The target is a DNA mimic protein DMP19 C-terminal domain-containing protein from Bacteroidota.

Target sequence: MTKIPILDTLLSSEDTNGSIIELDNFIGELCEYGDDISKLTDYQKSFYLNQNLEREINNGGFNQYFRNSSGDNAHETILSLKAIGADSTADILQKAINQFPNKNVPKDRDERTVIVEQIEETADEVWSDLDQKFHEYEDDLNTLNIEYVKKYKEFF

Starting minibinder sequence: PTLEELAKMTAQERTEYYMSLGAKDLEKMEKLLEQLFEKALEVPGEESSKFIQAASDLVIAYQEVAAFAKK

The predicted pose of the binder on its target:
């Protein structure tokens, strides 16, 4: 007996928002809500990294994203966004990354936090503008994510 | 707080509550997360978005509590 409906049933629903919610929770449980993303397939990971970006930006913007654990995967999240066709959102994230020295976001959270504190006087103005652009949702992330899941269903 | 009270909080208020809860018991955070996701699926779209936001804030807090526990 599963805690989440089978994927075919979930994807046959016309309620895209509900399907995203159920899938996010299912994948979250698989990886202990981000604690161990190595348990995910590459396709599940792409979905989950995209959801983590969205959560962080909605909660506290790019400043928070880079300070929190989700920021460990900032460069990989560029690839995850492009994988679903979210090119405008990937451009927004890349511009946020470009505020880091050498355009490099360290995976180590302690190292990354030190850098954020060093650059934030200038970077926060850019990140605030990018937060606003993110909230315009030029890319329909829910549709793009669910279509990606449908396309690669056998790997979820 | 009730699920409805959590949904009406600001993100900062929710985060403070969730971090306090998780400092004591990650299992309670997991149960609350399941409740918030379930509630979000039960209610209509605009009302659902408030429960989704409350759940999203909890996922963030859970991730941070779990990361600190590994140190």
């Amino acid at each position: 007996m599963t805690k989440i409906p089978i994927l075919d049933t979930l994807l046959s629903s016309e309620d895209t928002n509900g399907s995203i919610i159920e899938l996010d929770n299912f994948i979250g449980e698989l990886c202990e809500y981000g604690d161990d993303i190595s348990k995910l397939t590459d396709y599940q990971k792409s979905f989950y990294l995209n959801q983590n970006l969205e959560r962080e930006i909605n909660n506290g913007g790019f400043n928070q994203y880079f300070r929190n654990s989700s920021g460990d995967n900032a460069h990989e999240t560029i690839l995850s966004l492009k994988a679903i066709g979210a090119d405008s959102t990937a451009d927004i994230l890349q511009k946020a990354i470009n505020q880091f020295p050498n355009k490099n976001v360290p995976k180590d959270r302690d190292e990354r936090t030190v850098i954020v504190e060093q650059i934030e006087e200038t970077a926060d103005e850019v990140w605030s503008d990018l937060d606003q652009k993110f909230h315009e949702y030029e890319d329909d992330l829910n549709t793009l994510n669910i279509e990606y899941v449908k396309k690669y269903k056998e790997f979820f | 707080p009730t699920l409805e009270e959590l949904a009406k909080m600001t993100a900062q208020e929710r985060t403070e509550y969730y971090m306090s809860l998780g400092a004591k018991d990650l299992e309670k955070m997991e149960k609350l997360l399941e409740q918030l996701f379930e509630k979000a699926l039960e209610v209509p779209g605009e009302e659902s978005s408030k429960f989704i936001q409350a759940a999203s804030d909890l996922v963030i807090a859970y991730q941070e509590v779990a990361a600190f526990a590994k140190k």

The structures and binding effects described here may be plausible, but all were computed and none measured.

Round 1 made the changes Leu33Val + Glu64Asn in the binder, and predicted affinity decreased sharply. In the starting design, binder Leu33 rested against the target's Tyr33, while binder Glu64 touched target Asn68, hydrogen-bonded to Ser69 and formed a salt bridge with Arg109. The variant could not be placed reliably on the target. Both new side chains are shorter, and asparagine has no charge to offer an arginine, so either change could have been responsible.

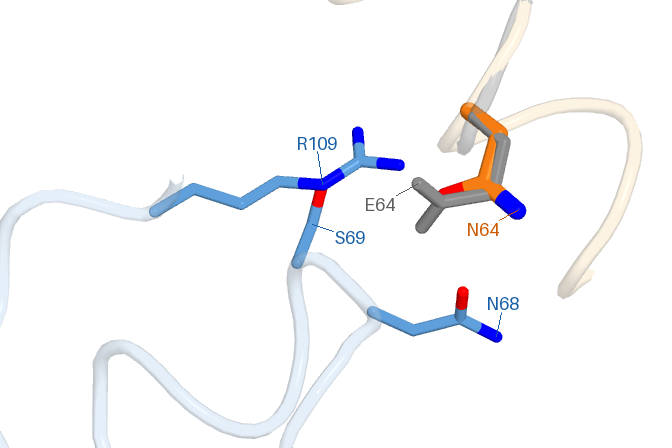
Glu64Asn overlaid on the starting pose near target Asn68, Ser69 and Arg109, with the old side chain in gray, the new one in orange and target residues in blue. Only one of the repeated predictions is pictured each time, with dashes for its possible hydrogen bonds; the description keeps to bonds found in a majority of the models.

Round 2 tried Leu33Ala alone, which underperformed the starting design in silico by a wide margin. Alanine keeps only a methyl group where leucine had reached toward the ring of target Tyr33, and no convincing complex emerged. The starting design seemed to depend on that nonpolar contact, at least with the neighboring residues it had.

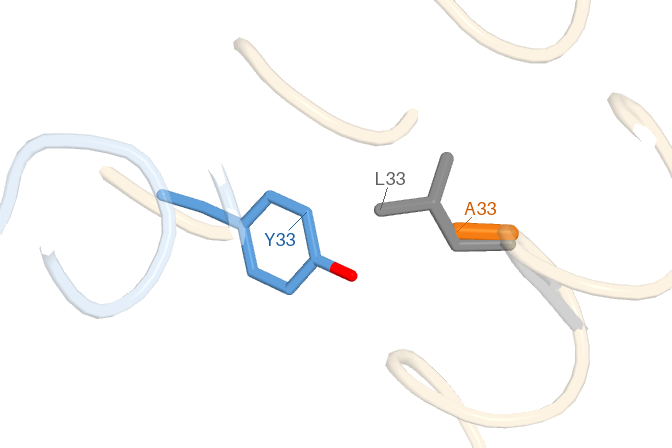
Leu33Ala overlaid on the starting pose beside target Tyr33.

In round 3, Phe68Glu was predicted to improve binding greatly. The binder's phenylalanine, on helix 4, had lain against target Arg109, and the glutamate formed a salt bridge with the same residue. An aromatic ring can pair with arginine, but an opposite charge apparently suited this target loop much better. The variant became the best design so far.

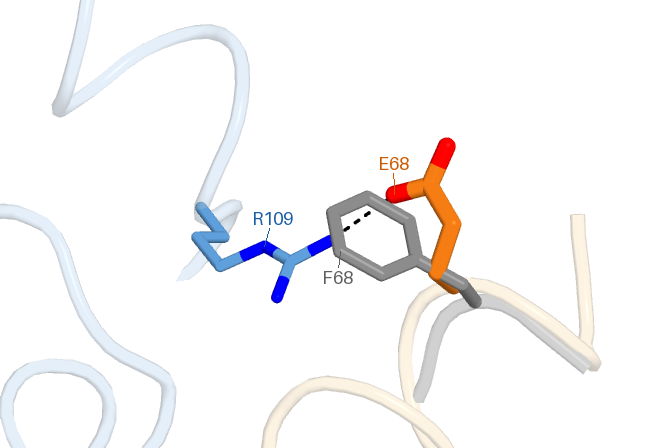
Phe68Glu next to target Arg109.

Glu47Asp + Ser56Asn, in round 4, was predicted to be harmless but brought no gain. Binder position 47 had no lasting contact with the target as either acid. At position 56, asparagine kept serine's contact with target Arg55 and added a hydrogen bond to it, while binder Gln63 lost its hydrogen bond to target Tyr48. These effects may have canceled out, and neither change was kept.

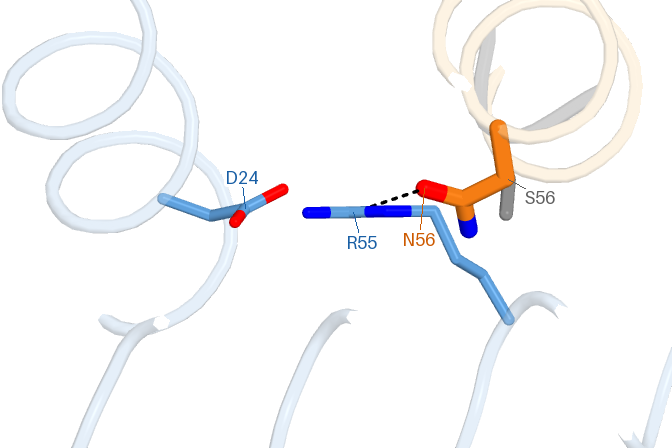
Ser56Asn with target Asp24 and Arg55.

Round 5 combined Phe37Asn + Ser56Tyr and was predicted to be very harmful. Phe37, on the binder's helix 3, had packed against target Ile21 and Asn25, and binder Ser56 against target Arg55. The variant had no dependable binding position. Removing a large nonpolar surface at one site or crowding a ring into the other could each explain that.

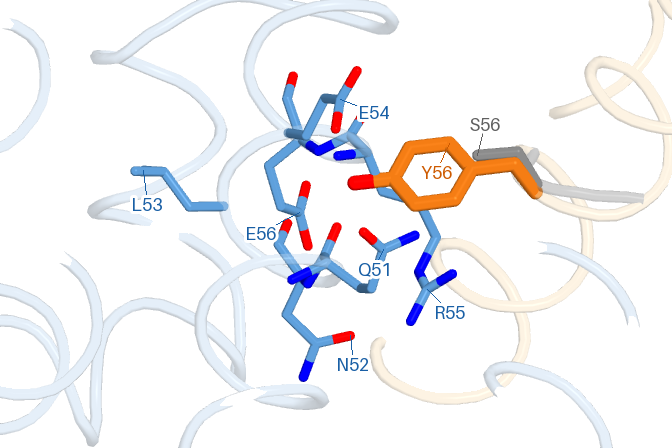
Ser56Tyr placed on the earlier pose, alongside the target stretch from Gln51 to Glu56.

With Gln63Asn in round 6, predicted affinity decreased steeply. The binder's glutamine had leaned on target Tyr33 and hydrogen-bonded to its backbone, as well as to Tyr48 and Asn52. Asparagine carries the same amide on a side chain one carbon shorter, yet it gave no trustworthy complex. Reach probably mattered here as well as the ability to form hydrogen bonds.

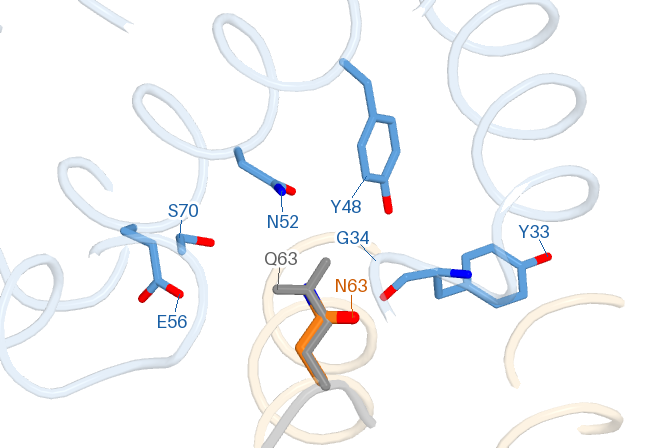
Gln63Asn on the earlier pose, among target residues including Tyr33, Tyr48, Asn52 and Ser70.

Round 7 introduced Ile60Pro, which was predicted to impair binding severely. Binder Ile60 had nestled against target Arg55, Glu56 and Asn59, and without it the binder's placement became uncertain. Proline lacks the backbone hydrogen that a helix needs, so it may have distorted helix 4 besides giving up isoleucine's packing.

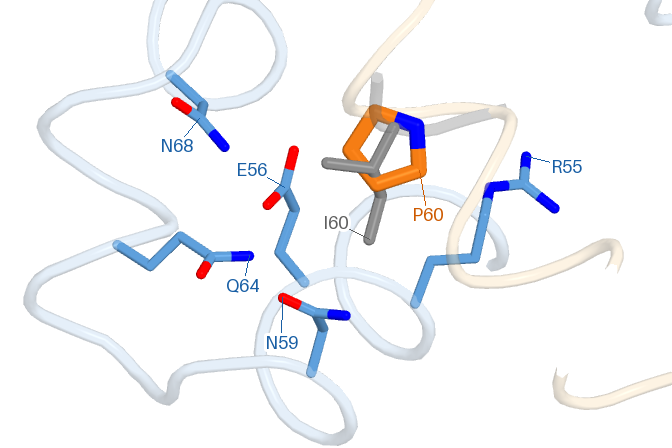
Ile60Pro superimposed on the earlier pose near target Arg55, Glu56 and Asn59.

In round 8, Ile52Tyr outperformed the best design so far in silico by a large margin. The binder's isoleucine had touched only target Ile21. Tyrosine preserved that contact, extended the packing to target Asp24, and hydrogen-bonded to Asp24 and Gln51. A nonpolar ring with a polar tip seemed well matched to a spot where a hydrophobic side chain lay beside polar ones. Ile52Tyr was carried forward with Phe68Glu.

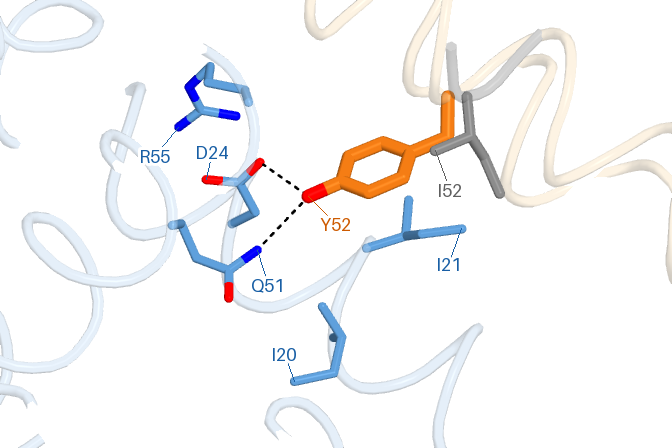
Ile52Tyr with target Ile20, Ile21, Asp24, Gln51 and Arg55.

Round 9 paired Glu34Gln + Ile60Glu, and predicted affinity decreased greatly. Binder Glu34 had been close to the like charge of target Glu29, so neutralizing it looked reasonable in isolation. The other change, however, put an acid where isoleucine had packed against target Arg55, Glu56 and Asn59. Repulsion from Glu56 was a plausible culprit, but the variant yielded no reliable structure and the changes were not tested separately.

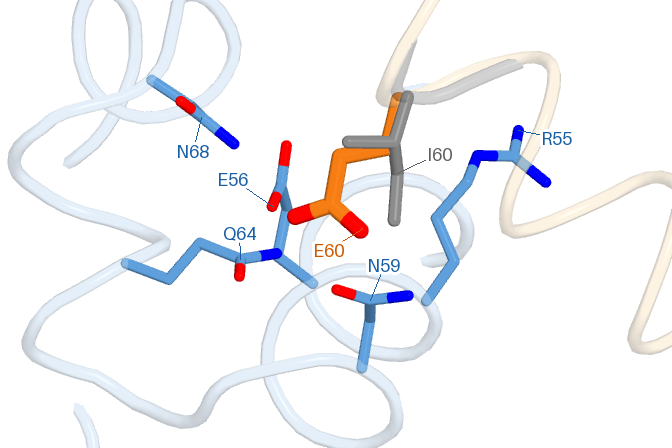
Ile60Glu set on the earlier pose, facing target Arg55, Glu56 and Asn59.

Val59Thr, in round 10, left predicted affinity essentially unchanged. The binder's valine had contacted target Arg55, whereas threonine touched both Arg55 and Tyr33, and binder Gln63 gained a hydrogen bond to Arg55. Threonine has nearly the shape of valine, which probably explained the tolerance. The added contacts brought no evident benefit, and valine stayed.

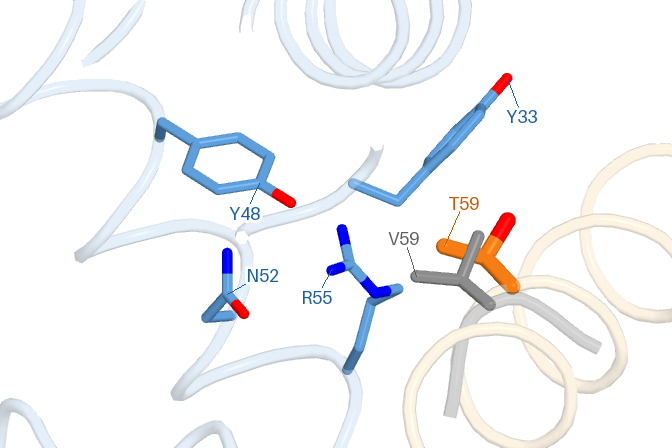
Val59Thr among target Tyr33, Tyr48, Asn52 and Arg55.

Round 11 tested Gln63Asp, a change predicted to be highly harmful. In the best design so far, binder Gln63 hydrogen-bonded to the backbone of target Tyr33 and to Asn52 and Ser70. With aspartate, no credible bound arrangement was found. It is as short as asparagine, negatively charged and unable to donate hydrogen bonds, all of which could have disrupted this network.

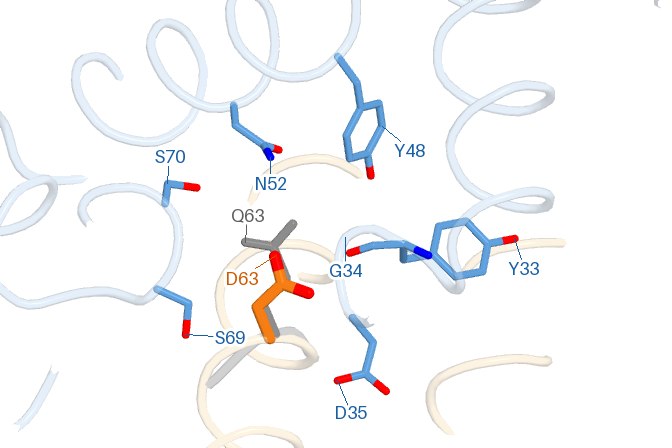
Gln63Asp overlaid on the earlier pose, with target residues including Tyr33, Asp35, Asn52 and Ser70.

Phe37Pro underperformed badly in silico in round 12. The change removed the binder ring that had covered target Ile21 and Asn25, and the variant could not be positioned with confidence. Lost packing and a proline disturbing helix 3 were both likely contributors.

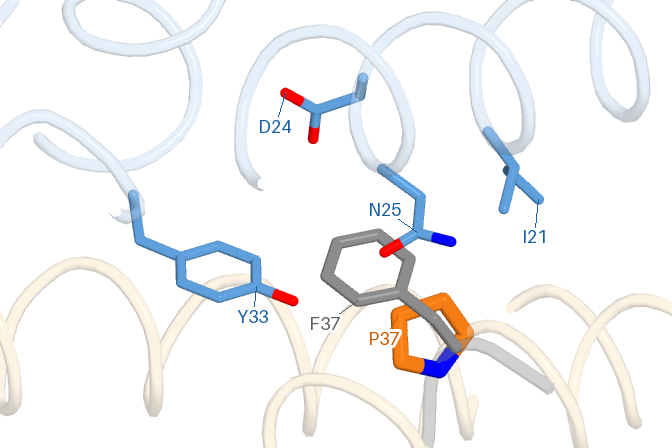
Phe37Pro on the earlier pose near target Ile21, Asp24, Asn25 and Tyr33.

Round 13 brought Glu30Lys + Leu33Ala, and the pair was predicted to be helpful. Binder Glu30 had made no consistent target contact, but lysine formed a salt bridge with target Glu32 and lay against Tyr33, which the binder's new Ala33 also touched. Farther along helix 3, Phe37 traded target Ile21 for Asp24, Ala40 picked up Ile21, and Leu41 reached target Gly18.

Leu33Ala alone had been predicted to be very harmful in round 2. Lysine may have made up for the lost packing on target Tyr33, although the binder had also acquired Tyr52 and Glu68 since then. The cost of a change can evidently depend on its surroundings. Both changes entered the best design so far.

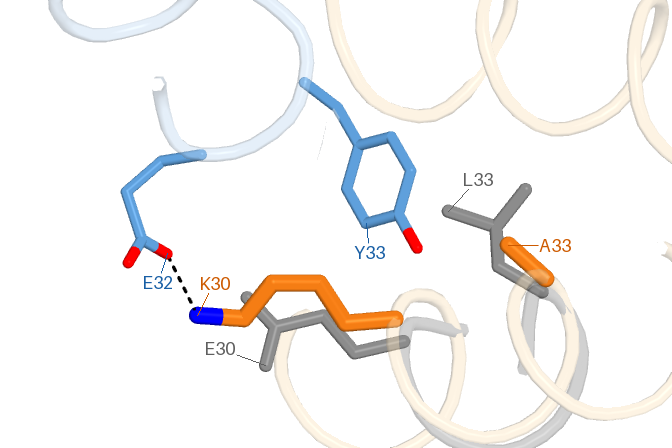
Glu30Lys + Leu33Ala beside target Glu32 and Tyr33.

In round 14, Phe37Arg was predicted to impair binding strongly. The binder's phenylalanine had rested on target Asp24 and Asn25. Arginine touched those and Ile21 and formed a salt bridge with Asp24, but it also brought its positive charge near target Arg55. Binder Gln63 switched a hydrogen bond from target Ser70 to Tyr48, while binder Ala40 and Tyr62 lost their packing on target Ile21 and Asp35, respectively. The repulsion and lost contacts apparently outweighed the salt bridge.

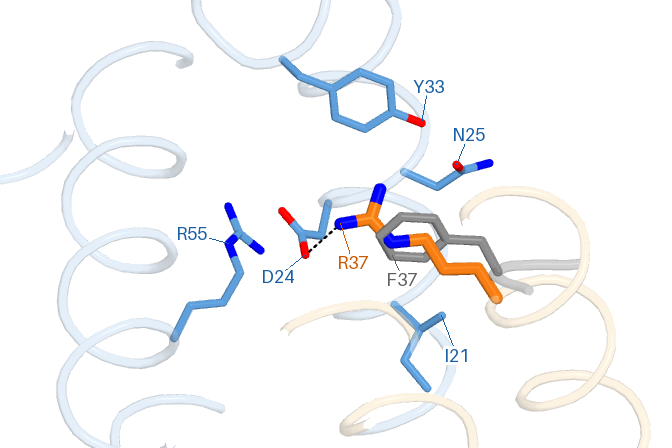
Phe37Arg with target Ile21, Asp24, Asn25, Tyr33 and Arg55.

Round 15 tried Gln63Glu, and predicted affinity decreased. Glutamine's hydrogen bonds to the target's Tyr33 backbone, Asn52 and Ser70 gave way to simple contact with Gly34 and Ser69. Binder Tyr62 also let go of target Asp35, and binder Phe37 of target Asp24. Glutamate matches glutamine in length, so the position seemed to need the neutral, hydrogen-donating amide as well as the reach.

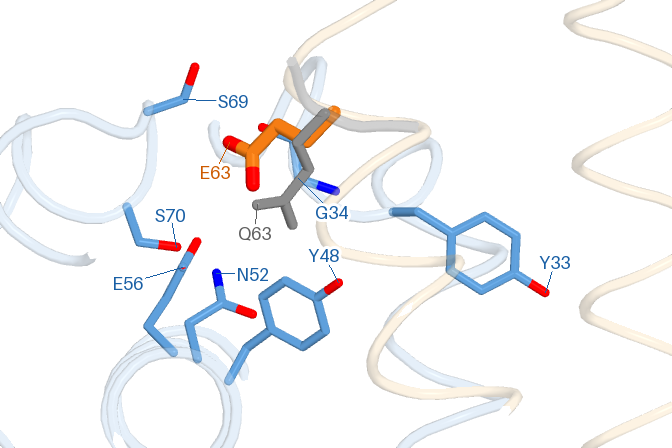
Gln63Glu among target residues including Tyr33, Gly34, Asn52, Ser69 and Ser70.

Leu41His, in round 16, performed about as well in silico as the best design so far. The binder's leucine had contacted target Gly18, Ile21 and Glu22, while histidine touched only Glu22 and hydrogen-bonded to it. The polar bond may have offset the narrower packing. Leucine was retained.

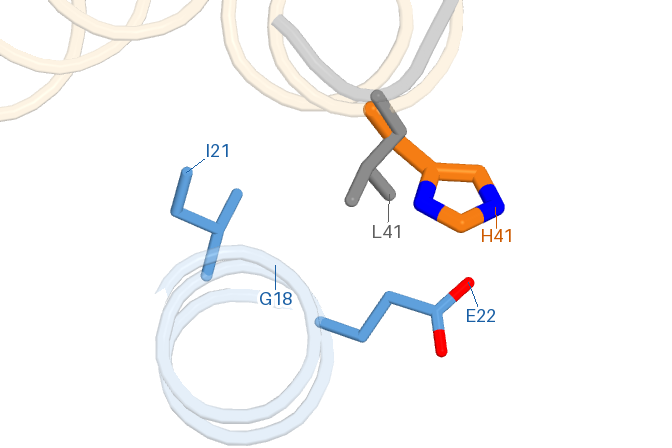
Leu41His near target Gly18, Ile21 and Glu22.

For Lys30Val + Leu41Asn in round 17, the decrease in predicted affinity was large. Valine could not reproduce binder Lys30's salt bridge to target Glu32 and might not have reached Tyr33. Asparagine offered less nonpolar surface than leucine to target Gly18, Ile21 and Glu22. The variant had no well-defined binding mode, and the loss could not be pinned on either change.

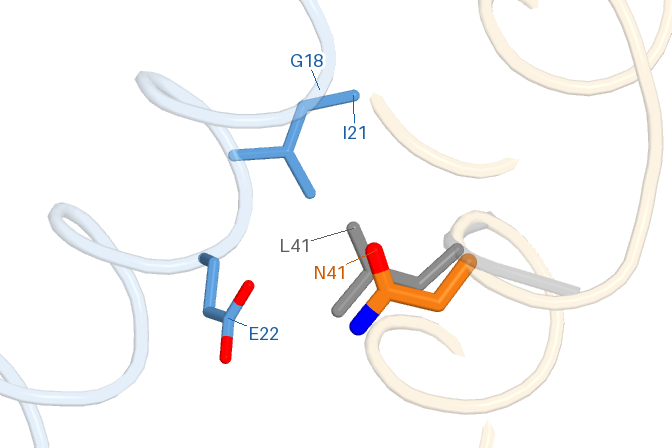
Leu41Asn placed on the earlier pose by target Gly18, Ile21 and Glu22.

Round 18 combined Phe37His + Glu64Ser, which underperformed heavily in silico. Histidine touched and hydrogen-bonded to target Asn25 but lacked phenylalanine's contact with Asp24. Serine only grazed target Arg109, whereas binder Glu64 had formed a salt bridge with it, hydrogen-bonded to Ser69 and packed against Asn68. Removing an acid from near target Glu56 apparently did not compensate, though the share of each change remained unknown.

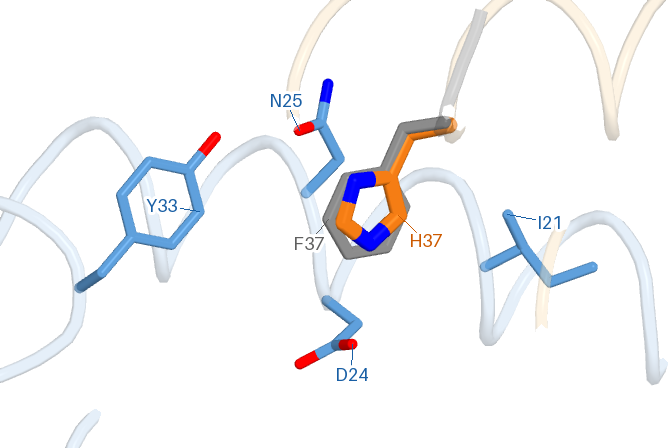
Phe37His with target Ile21, Asp24, Asn25 and Tyr33.

The best design overall was the one from round 13. It carried Glu30Lys + Leu33Ala + Ile52Tyr + Phe68Glu, far outperformed the starting design in silico and had a confidently modelled interface.

Final sequence: PTLEELAKMTAQERTEYYMSLGAKDLEKMKKLAEQLFEKALEVPGEESSKFYQAASDLVIAYQEVAAEAKK

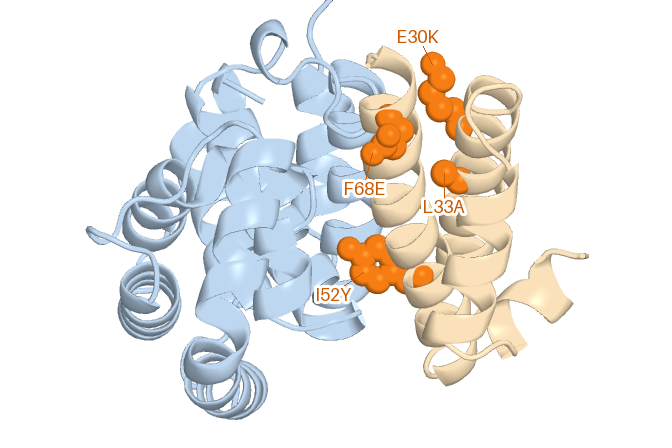
The whole final complex, with the target in pale blue, the binder in pale orange and the side chains that differ from the start as orange spheres.

For this target, the predictions favored an interface built on binder helices 3 and 4, with charges matched locally. That meant glutamates at binder positions 64 and 68 facing target Arg109, and lysine at 30 facing target Glu32. Of these, only position 68 was tested on its own. Tyrosine was strongly preferred to isoleucine at binder position 52, where it combined packing on target Ile21 with hydrogen bonds to Asp24 and Gln51. At binder position 63, glutamine beat all three close relatives, probably because it supplied both length and an amide.

The predictions also favored keeping nonpolar bulk in the binder's Phe37 and Ile60. There was more freedom at position 41, which accepted histidine, at 59, which accepted threonine, and at 47 and 56, which together accepted aspartate and asparagine. Alanine at 33 was tolerated in a design that also had Lys30, Tyr52 and Glu68, but not in the starting one. The choices to avoid were proline at 37 or 60, a shorter or acidic side chain at 63, and arginine at 37. On the weaker evidence of paired changes, the predictions also disfavored an acid at 60 and a short, uncharged side chain at 64.